# Side-chain requirements of a nanobody modelled against an antibiotic biosynthesis monooxygenase

## The starting interface

The starting design was a nanobody (VHH) of 122 residues, modelled with all three of its binding loops against an antibiotic biosynthesis monooxygenase from Micromonosporaceae. The target sequence may represent one domain of that protein.

Target sequence: MAFIQIIEYQTDQPDAVQALADQMRSESEASGTAPRFTTLVRGKDRDKANSYVTIVEFPTYADAEASNDDPQVQAFAAAMQNLATAPPRFLNLDVIDRYPA

Starting nanobody: QVQLVESGGGLVQAGGSLRLSCAASGLTVSRYTIGWFRQAPGKEREFVAAINSRGWTNYADSVKGRFTISRDNSKNTQYLQMNSLKPEDTAVYYCAADRDPNLLESDEYRYWGQGTQVTVSS

Modelled complex:
């Protein structure tokens, strides 16, 4: 069963967050290491200042759990700790329907 | 069964350091939110620090800069490093665990340890 995590966070340094995301992607490509997630989307909330959402999908919940043990994921979380203005909010979803299939 | 066992408490002089351990069985610490709480005699239990499965941390204002929460996945153990200890840090310290990554500021944890005494003398 596919699994989605939604991460709601706030930052006044969005360019630094983008640079951090770009660095992680670059390092993954250089090493040839495939990410555990199948999709990752980052959005800016149109209605709330300084508010952003990451939506990440994994093939299974177990893949999401394993990603928490990856050193690069832990490093990203640590760096984000310095850029977010408050603790993020998490939604953990089992995918029950998808369109298009 | 889930069990959390605190250790590392003791008597220490003001300005000293202690490292508390929370050894877990029946769960993997890296996949849980781990919180530390303390209760002094005659006082309500209060939040100290937490780390969630994504590595996000939170600290009570009274301990920021002095306490550090961490984990050792190879030993399935969470640690609370307590530096620059003060007499007001004297309390029984509890670790707690829950699957919910949003409990960084809440005491709604499902699993609790038995506590370890920390006494800071002046």
């Amino acid at each position: 069963m596919a699994f989605i995590q939604i991460i709601e966070y706030q930052t006044d340094q969005p360019d630094a967050v983008q640079a951090l995301a770009d660095q992680m992607r670059s390092e993954s490509e250089a090493s040839g290491t495939a990410p555990r997630f199948t999709t990752l989307v980052r959005g800016k909330d149109r209605d709330k200042a300084n508010s952003y959402v990451t939506i990440v999908e994994f093939p299974t919940y177990a893949d999401a759990e394993a990603s928490n043990d990856d050193p690069q994921v832990q490093a990203f979380a640590a760096a984000m700790q310095n850029l977010a203005t408050a603790p993020p909010r998490f939604l953990n979803l089992d995918v029950i329907d998808r369109y298009p299939a | 069964q889930v069990q959390l066992v605190e250790s590392g408490g003791g008597l220490v002089q003001a300005g000293g350091s202690l490292r508390l351990s929370c050894a877990a069985s029946g769960l993997t610490v890296s996949r849980y939110t781990i919180g530390w709480f303390r209760q002094a005699p005659g006082k309500e239990r209060e939040f100290v620090a937490a780390i969630n499965s994504r590595g996000w941390t939170n600290y009570a204002d009274s301990v920021k800069g002095r306490f550090t929460i961490s984990r050792d996945n190879s030993k399935n153990t969470q640690y609370l490093q307590m530096n620059s200890l003060k007499p007001e840090d004297t309390a029984v310290y509890y670790c707690a665990a829950d699957r919910d990554p949003n409990l960084l500021e809440s005491d709604e944890y499902r699993y609790w340890g038995q506590g370890t005494q920390v006494t800071v003398s002046s």

Residues are numbered sequentially along each chain, without an antibody numbering scheme. All structures and effects described here were predicted by computation, and none was tested in an experiment.

The site combined helices and strands of the target. In the nanobody's CDR1, Ser30 and Arg31 faced the target's acidic helix residues Glu65 and Asp69. In CDR2, Arg54 hydrogen-bonded to the target's Gln5 and Asn68, Trp56 lay against its Met80, Gln81, Ala84, Pro88 and Phe90, and Thr57 hydrogen-bonded to its Gln81. In CDR3, Arg99 reached the target's Tyr61 and Glu65, while Pro101 and Asn102 rested on its Phe90, a strand residue.

At each step, a script introduced one or more mutations into the nanobody, and the variant was compared with the best design so far.

## The acidic helix and the Phe90 strand

The first step changed Arg31 to Lys in CDR1. The arginine had packed against the target's Glu65 and formed salt bridges with Glu65 and Asp69. Predicted binding was essentially unchanged, and the starting design was retained. Lysine kept the packing and the salt bridge to Glu65 but not the link to Asp69, suggesting that either positive side chain could serve beside this acidic patch.

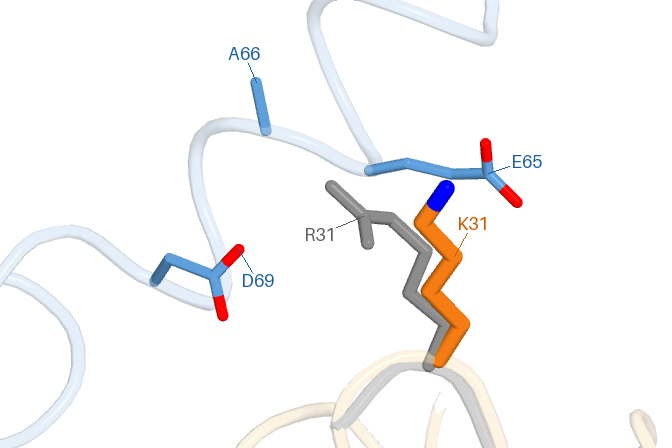
Arg31 to Lys beside the target's Glu65, Ala66 and Asp69, with the old side chain in gray, the new one in orange and target residues in blue. In every panel, a dashed line is a polar contact in that particular model; the description keeps to bonds found in a majority of the models.

Step 2 changed Pro101 to Asp, replacing a CDR3 residue that lay against the target's Phe90. The variant scored above the starting design and became the best design so far. Aspartate preserved the Phe90 contact and added a hydrogen bond to the target's Asn92. Elsewhere, the nanobody's Arg54 and Leu104 gained packing on the target's Gln5 and Pro87, respectively, while its Ser30 lost a hydrogen bond to the target's Asp69. The benefit probably came from giving the polar strand surface a hydrogen-bond acceptor, which the proline side chain could not supply.

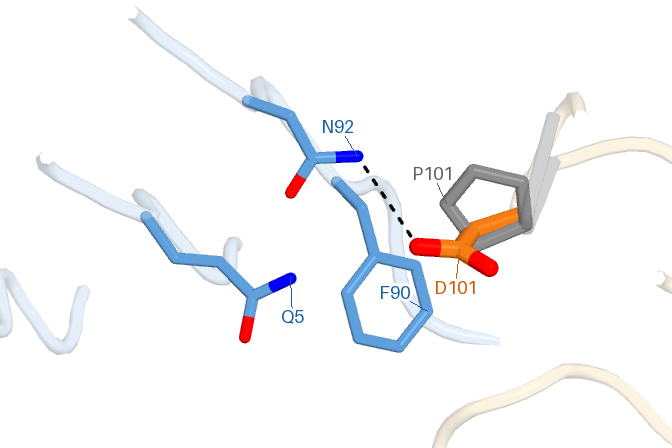
Pro101 to Asp, shown with the target's Gln5, Phe90 and Asn92.

Step 3 combined Gly55 to Gln in CDR2 with Asp101 to Thr. The glycine had only grazed the target's Ala77, whereas the aspartate engaged its Phe90 and Asn92. The predicted effect was strongly negative, and the variant could not be placed on the target with confidence. Crowding near the helix or loss of the carboxylate might have been responsible, but the two mutations could not be separated.

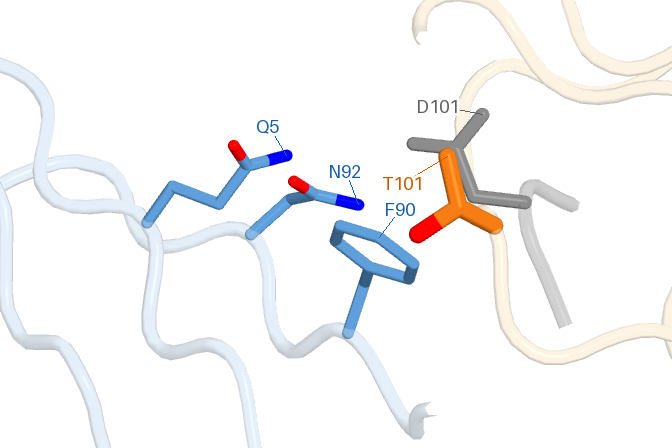
Asp101 to Thr, with the target's Gln5, Phe90 and Asn92.

In step 4, Asn58 to Tyr was paired with Asp101 to Gly. Asn58, in CDR2, had rested against the target's loop residue Pro87, and Asp101 again started from its contacts with Phe90 and Asn92. This variant scored far below the best design so far. No reliable binding arrangement emerged, and this step alone could not assign the loss to either mutation.

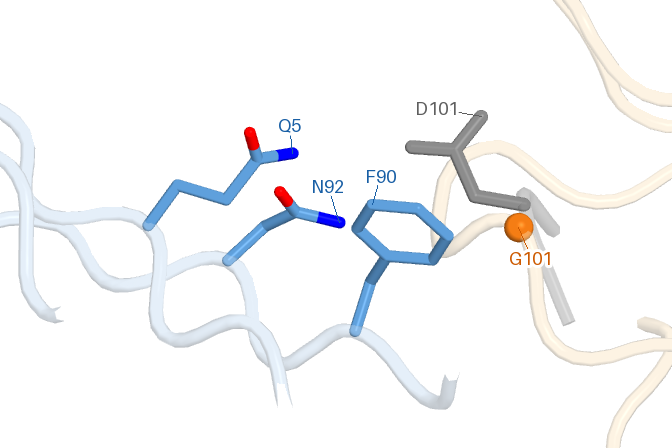
Asp101 to Gly, drawn beside the target's Gln5, Phe90 and Asn92.

Step 5 made Asp101 to Gly on its own, removing the side chain that met the target's Phe90 and Asn92. Predicted binding was much weaker, again without a trustworthy model of the complex. The glycine was therefore sufficient to explain step 4. Since proline had supported a bound arrangement without the Asn92 hydrogen bond, glycine probably cost more than that bond: it also removed the packing on Phe90 and may have made CDR3 too flexible. Asp101 was retained.

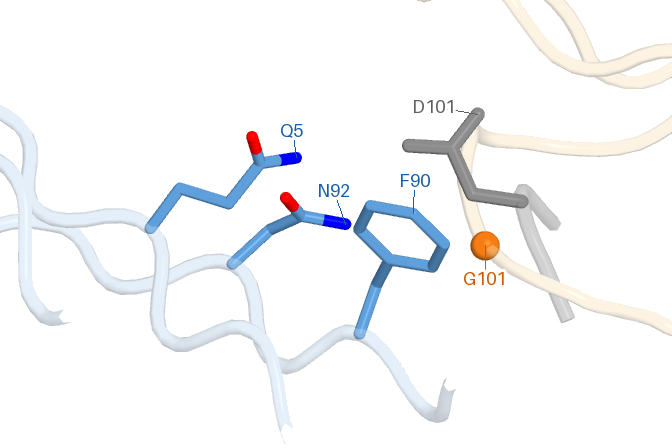
The target's Gln5, Phe90 and Asn92 around the single mutation Asp101 to Gly.

## The CDR2 contacts and the surrounding loop positions

Step 6 introduced Arg54 to Lys and Asp107 to Gly. Arg54 had hydrogen-bonded to the target's Gln5 and Asn68 and packed against Gln5 and Phe90, while Asp107, in CDR3, had no persistent target contact. The pair scored above the best design so far, and both mutations were carried forward.

Lys54 kept the arginine's contacts and, like neighbouring Ser53, gained a backbone hydrogen bond with the target's Gln74. The nanobody's Tyr59 came to rest on the target's Gln81, and its Leu104 moved from the target's Pro87 to Pro88. Gly107 made no lasting contact. The slimmer lysine may have let CDR2 settle closer to the helix, although an indirect contribution from the glycine was also possible.

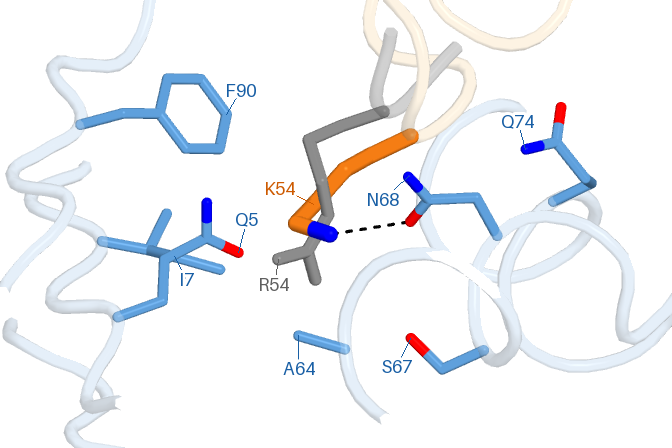
Arg54 to Lys among target residues including Gln5, Ile7, Asn68, Gln74 and Phe90.

Step 7 changed Glu108 to Asp at a CDR3 position with no sustained contact with the target. The mutation was expected to hurt binding and was not kept. Aspartate also stayed clear of the target, yet the nanobody's Ser53, Lys54 and framework residue Arg71 all lost their hydrogen bonds with the target's Gln74. As the charge was conserved, the shorter side chain may have altered how CDR3 was supported, but no direct contact explained the result.

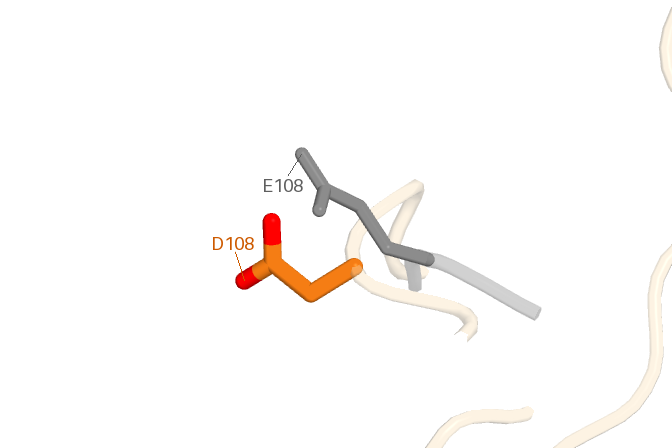
Glu108 to Asp, with no target residue close enough to be drawn.

Step 8 brought together Asn58 to Tyr and Arg99 to Gln. Asn58 now only brushed the target's Pro87, while Arg99 made a hydrogen bond to the target's Tyr61 and a salt bridge with its Glu65. Predicted binding was weaker, so neither mutation was adopted.

Tyr58 packed against Pro87, but Gln99 found no steady partner and the nanobody shifted on the target. Its Trp56 and Thr57 gained contacts with the target's Gln81, while Trp56 left the target's Ile7 and the backbone bonds from Ser53 and Lys54 to the target's Gln74 disappeared. The missing salt bridge was a plausible cause, though the pairing left this uncertain.

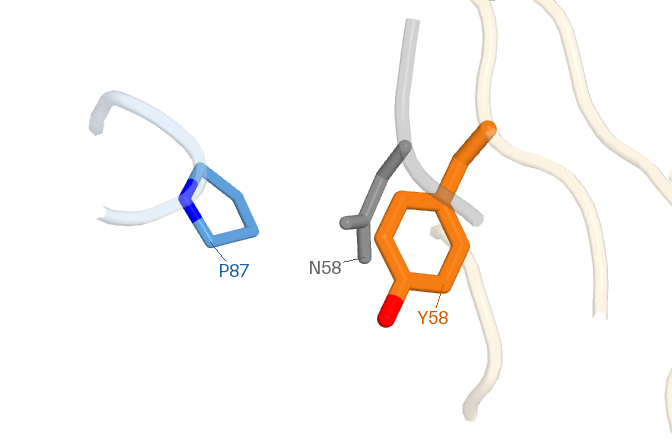
Asn58 to Tyr next to the target's Pro87.

In step 9, the mutation was Val29 to Ile, at a CDR1 residue that did not consistently touch the target. The predicted effect was positive, and the variant became the best design so far. Isoleucine made no steady target contact either, but the nanobody's Lys54 gained packing on the target's Ile7. The extra carbon might have improved packing within the nanobody and adjusted the loops, although the contacts did not establish a cause.

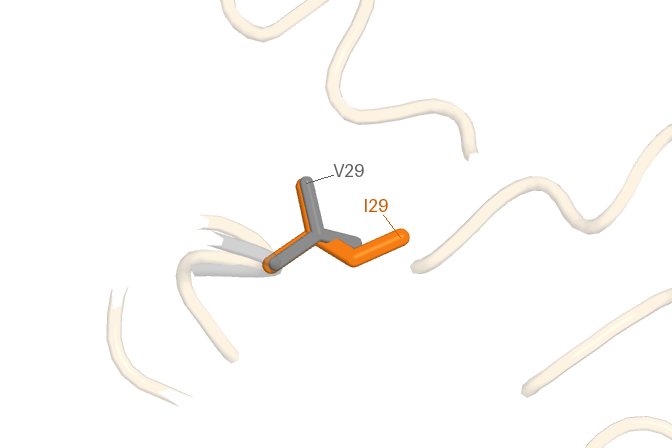
Val29 to Ile, with no target residue within drawing range.

Step 10 repeated Glu108 to Asp, now in the design carrying Ile29, where the glutamate still had no regular target partner. The variant scored below the best design so far and was set aside. Asp108 remained out of contact. The nanobody's Ser53 lost its bonds with the target's Asn68 and Gln74, and Lys54 exchanged packing on the target's Ile7 for Phe90. Arg31 gained a salt bridge to the target's Glu65, and Gly55 a backbone bond with its Gln81. The recurring penalty suggested an indirect role for the longer glutamate.

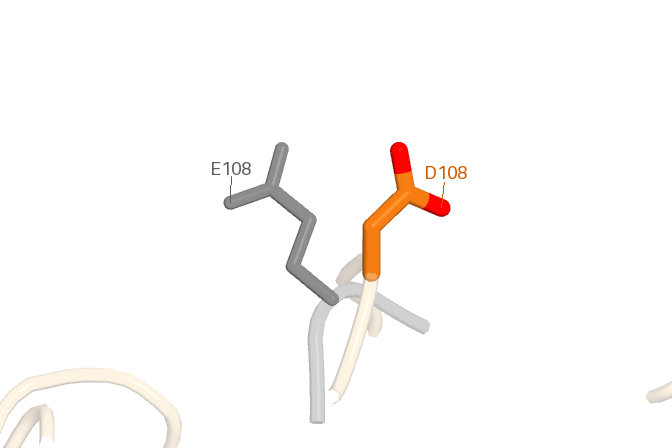
Glu108 to Asp in the Ile29 design, with no target residue near enough to show.

## The helical face, the nonpolar patch and the strand backbone

Step 11 changed Arg31 to Asn. At this stage the arginine lay against the target's Glu65 and formed a salt bridge with its Asp69. Predicted binding was weaker, and Arg31 stayed. Asparagine kept the Glu65 packing and hydrogen-bonded to the target's Asn68, but made no salt bridge. Nearby polar contacts rearranged, and the nanobody's Lys54 lost its hydrogen bond to the target's Gln5 and its packing on Ile7. Together with the tolerance of lysine in step 1, this pointed to a preference for a long, positively charged side chain.

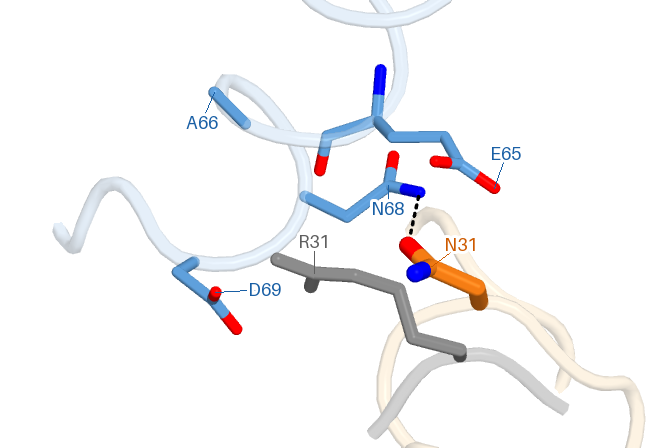
Arg31 to Asn, facing the target's Glu65, Ala66, Asn68 and Asp69.

Step 12 changed Trp56 to Leu. The tryptophan had covered the target's Ile7, Tyr9, Ala77, Met80, Pro88 and Phe90, a largely nonpolar patch between helix and strands. The mutation was expected to hurt binding severely and was discarded. Leucine touched Ala77, Gln81, Pro88 and Phe90 but did not reach Ile7, Tyr9 or Met80. The nanobody's Ser53 and Lys54 also lost their backbone bonds with the target's Gln74. Hydrophobic character alone appeared insufficient, probably because the patch required the breadth of the indole ring.

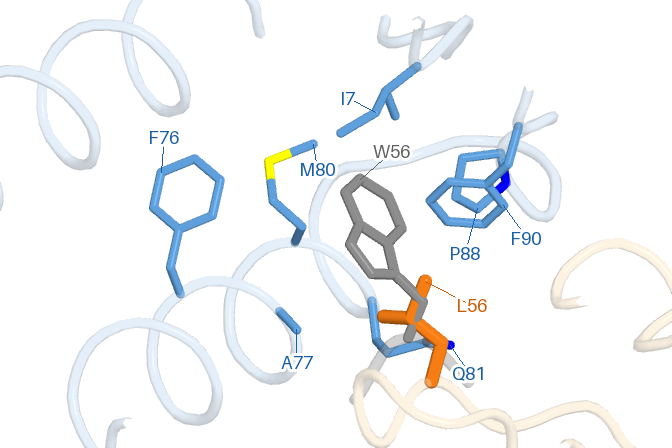
Trp56 to Leu amid target residues including Ile7, Ala77, Met80, Pro88 and Phe90.

Step 13 made Asn52 to Tyr, at a CDR2 residue in only marginal contact with the target's Phe90. The variant scored level with the best design so far and did not replace it. The tyrosine packed on the target's Pro88 and Phe90, and the nanobody's Ser30 and Arg31 gained polar contacts with the acidic helix. However, its Ser53 lost bonds with the target's Asn68 and Gln74, and Lys54 moved off the target's Ile7. These gains and losses may have cancelled.

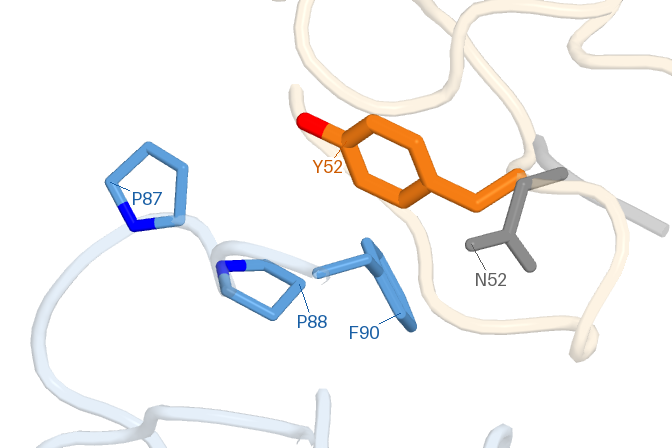
Asn52 to Tyr near the target's Pro87, Pro88 and Phe90.

Step 14 changed Asn102 to Tyr in CDR3. The asparagine had packed against the target's Phe90 and hydrogen-bonded to its backbone. Predicted binding was far weaker, leaving no dependable bound arrangement, and Asn102 was kept. A compact amide can pair with a strand backbone at close range, whereas the bulky ring probably could neither fit there nor reproduce that bond.

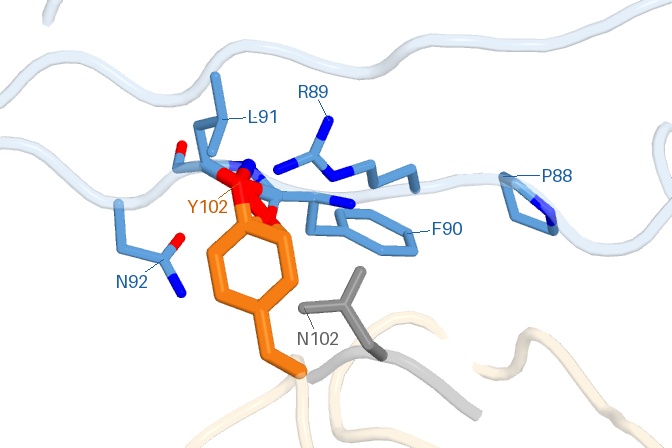
Asn102 to Tyr alongside the target segment from Pro88 to Asn92.

Step 15 made Arg99 to Gln alone, replacing the partner of the target's Tyr61 and Glu65. The predicted effect was negative, and the arginine was retained. Glutamine held neither contact, presumably because it was shorter and uncharged. The nanobody's Asn58 also left the target's Pro87, and Lys54 traded the target's Ile7 for Phe90. This mutation could thus have accounted for the decline in step 8, leaving the effect of Tyr58 unresolved.

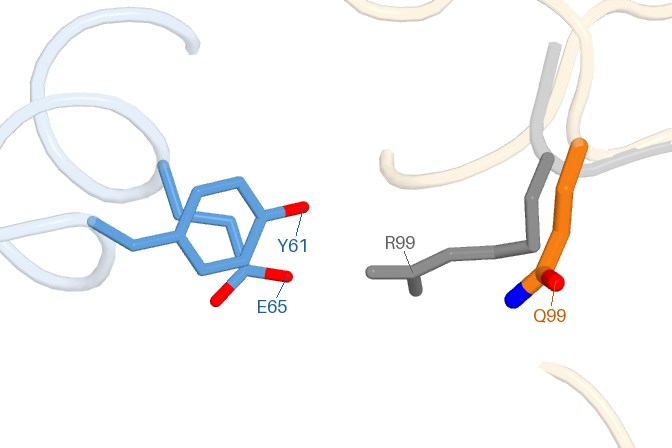
Arg99 to Gln opposite the target's Tyr61 and Glu65.

Step 16 changed Trp56 to Asn, at the residue spanning the target's nonpolar patch from Ile7 and Tyr9 to Met80 and Phe90. The variant scored far below the best design so far, and its position on the target could not be modelled with confidence. Asparagine is both small and polar, so it probably left the patch uncovered, consistent with the size requirement suggested by leucine.

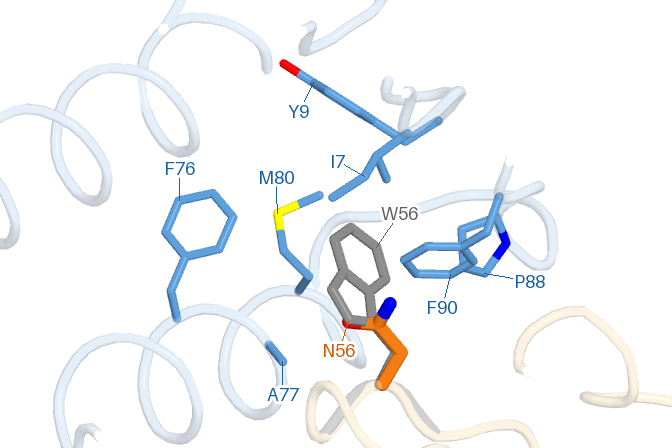
Trp56 to Asn, laid onto the earlier design's pose, with target residues including Ile7, Tyr9, Met80, Pro88 and Phe90.

## The resulting design and the preferences of the target

The best design overall was the one reached in step 9, carrying Val29 to Ile, Arg54 to Lys, Pro101 to Asp and Asp107 to Gly. It scored far above the starting design, although its predicted interface was only moderately confident.

Final nanobody: QVQLVESGGGLVQAGGSLRLSCAASGLTISRYTIGWFRQAPGKEREFVAAINSKGWTNYADSVKGRFTISRDNSKNTQYLQMNSLKPEDTAVYYCAADRDDNLLESGEYRYWGQGTQVTVSS

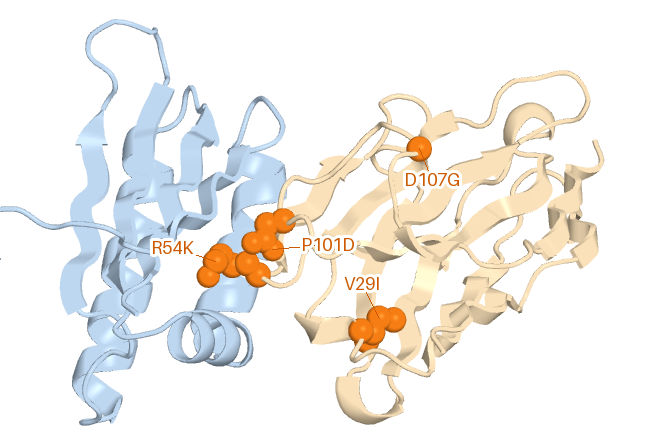
The final complex, with the target in pale blue, the nanobody in pale orange and the side chains that differ from the start as orange spheres.

The predictions favored a large aromatic side chain at nanobody position 56, where tryptophan covered the target's nonpolar patch around Ile7, Tyr9, Met80 and Phe90. Along the target's strands they favored compact polar residues: Asp101 packed on Phe90 and hydrogen-bonded to Gln5 and Asn92, while Asn102 engaged the Phe90 backbone. Facing the target's Glu65 and Asp69, they favored long, positive side chains, with arginine at position 99 and arginine or lysine at position 31.

Between these regions, the nanobody's Ser53, Lys54 and Arg71 bonded with the target's Gln74, and Lys54 also reached its Gln5, Ile7 and Asn68. Lysine at this position was favored only as a pair with Gly107. Away from direct contact, the models preferred Ile29 and Glu108, for reasons that remained unclear.

On these predictions, the changes to avoid were a smaller side chain at position 56, glycine at 101, a bulky ring at 102, a neutral amide at 31 or 99, and shortening of Glu108 to Asp.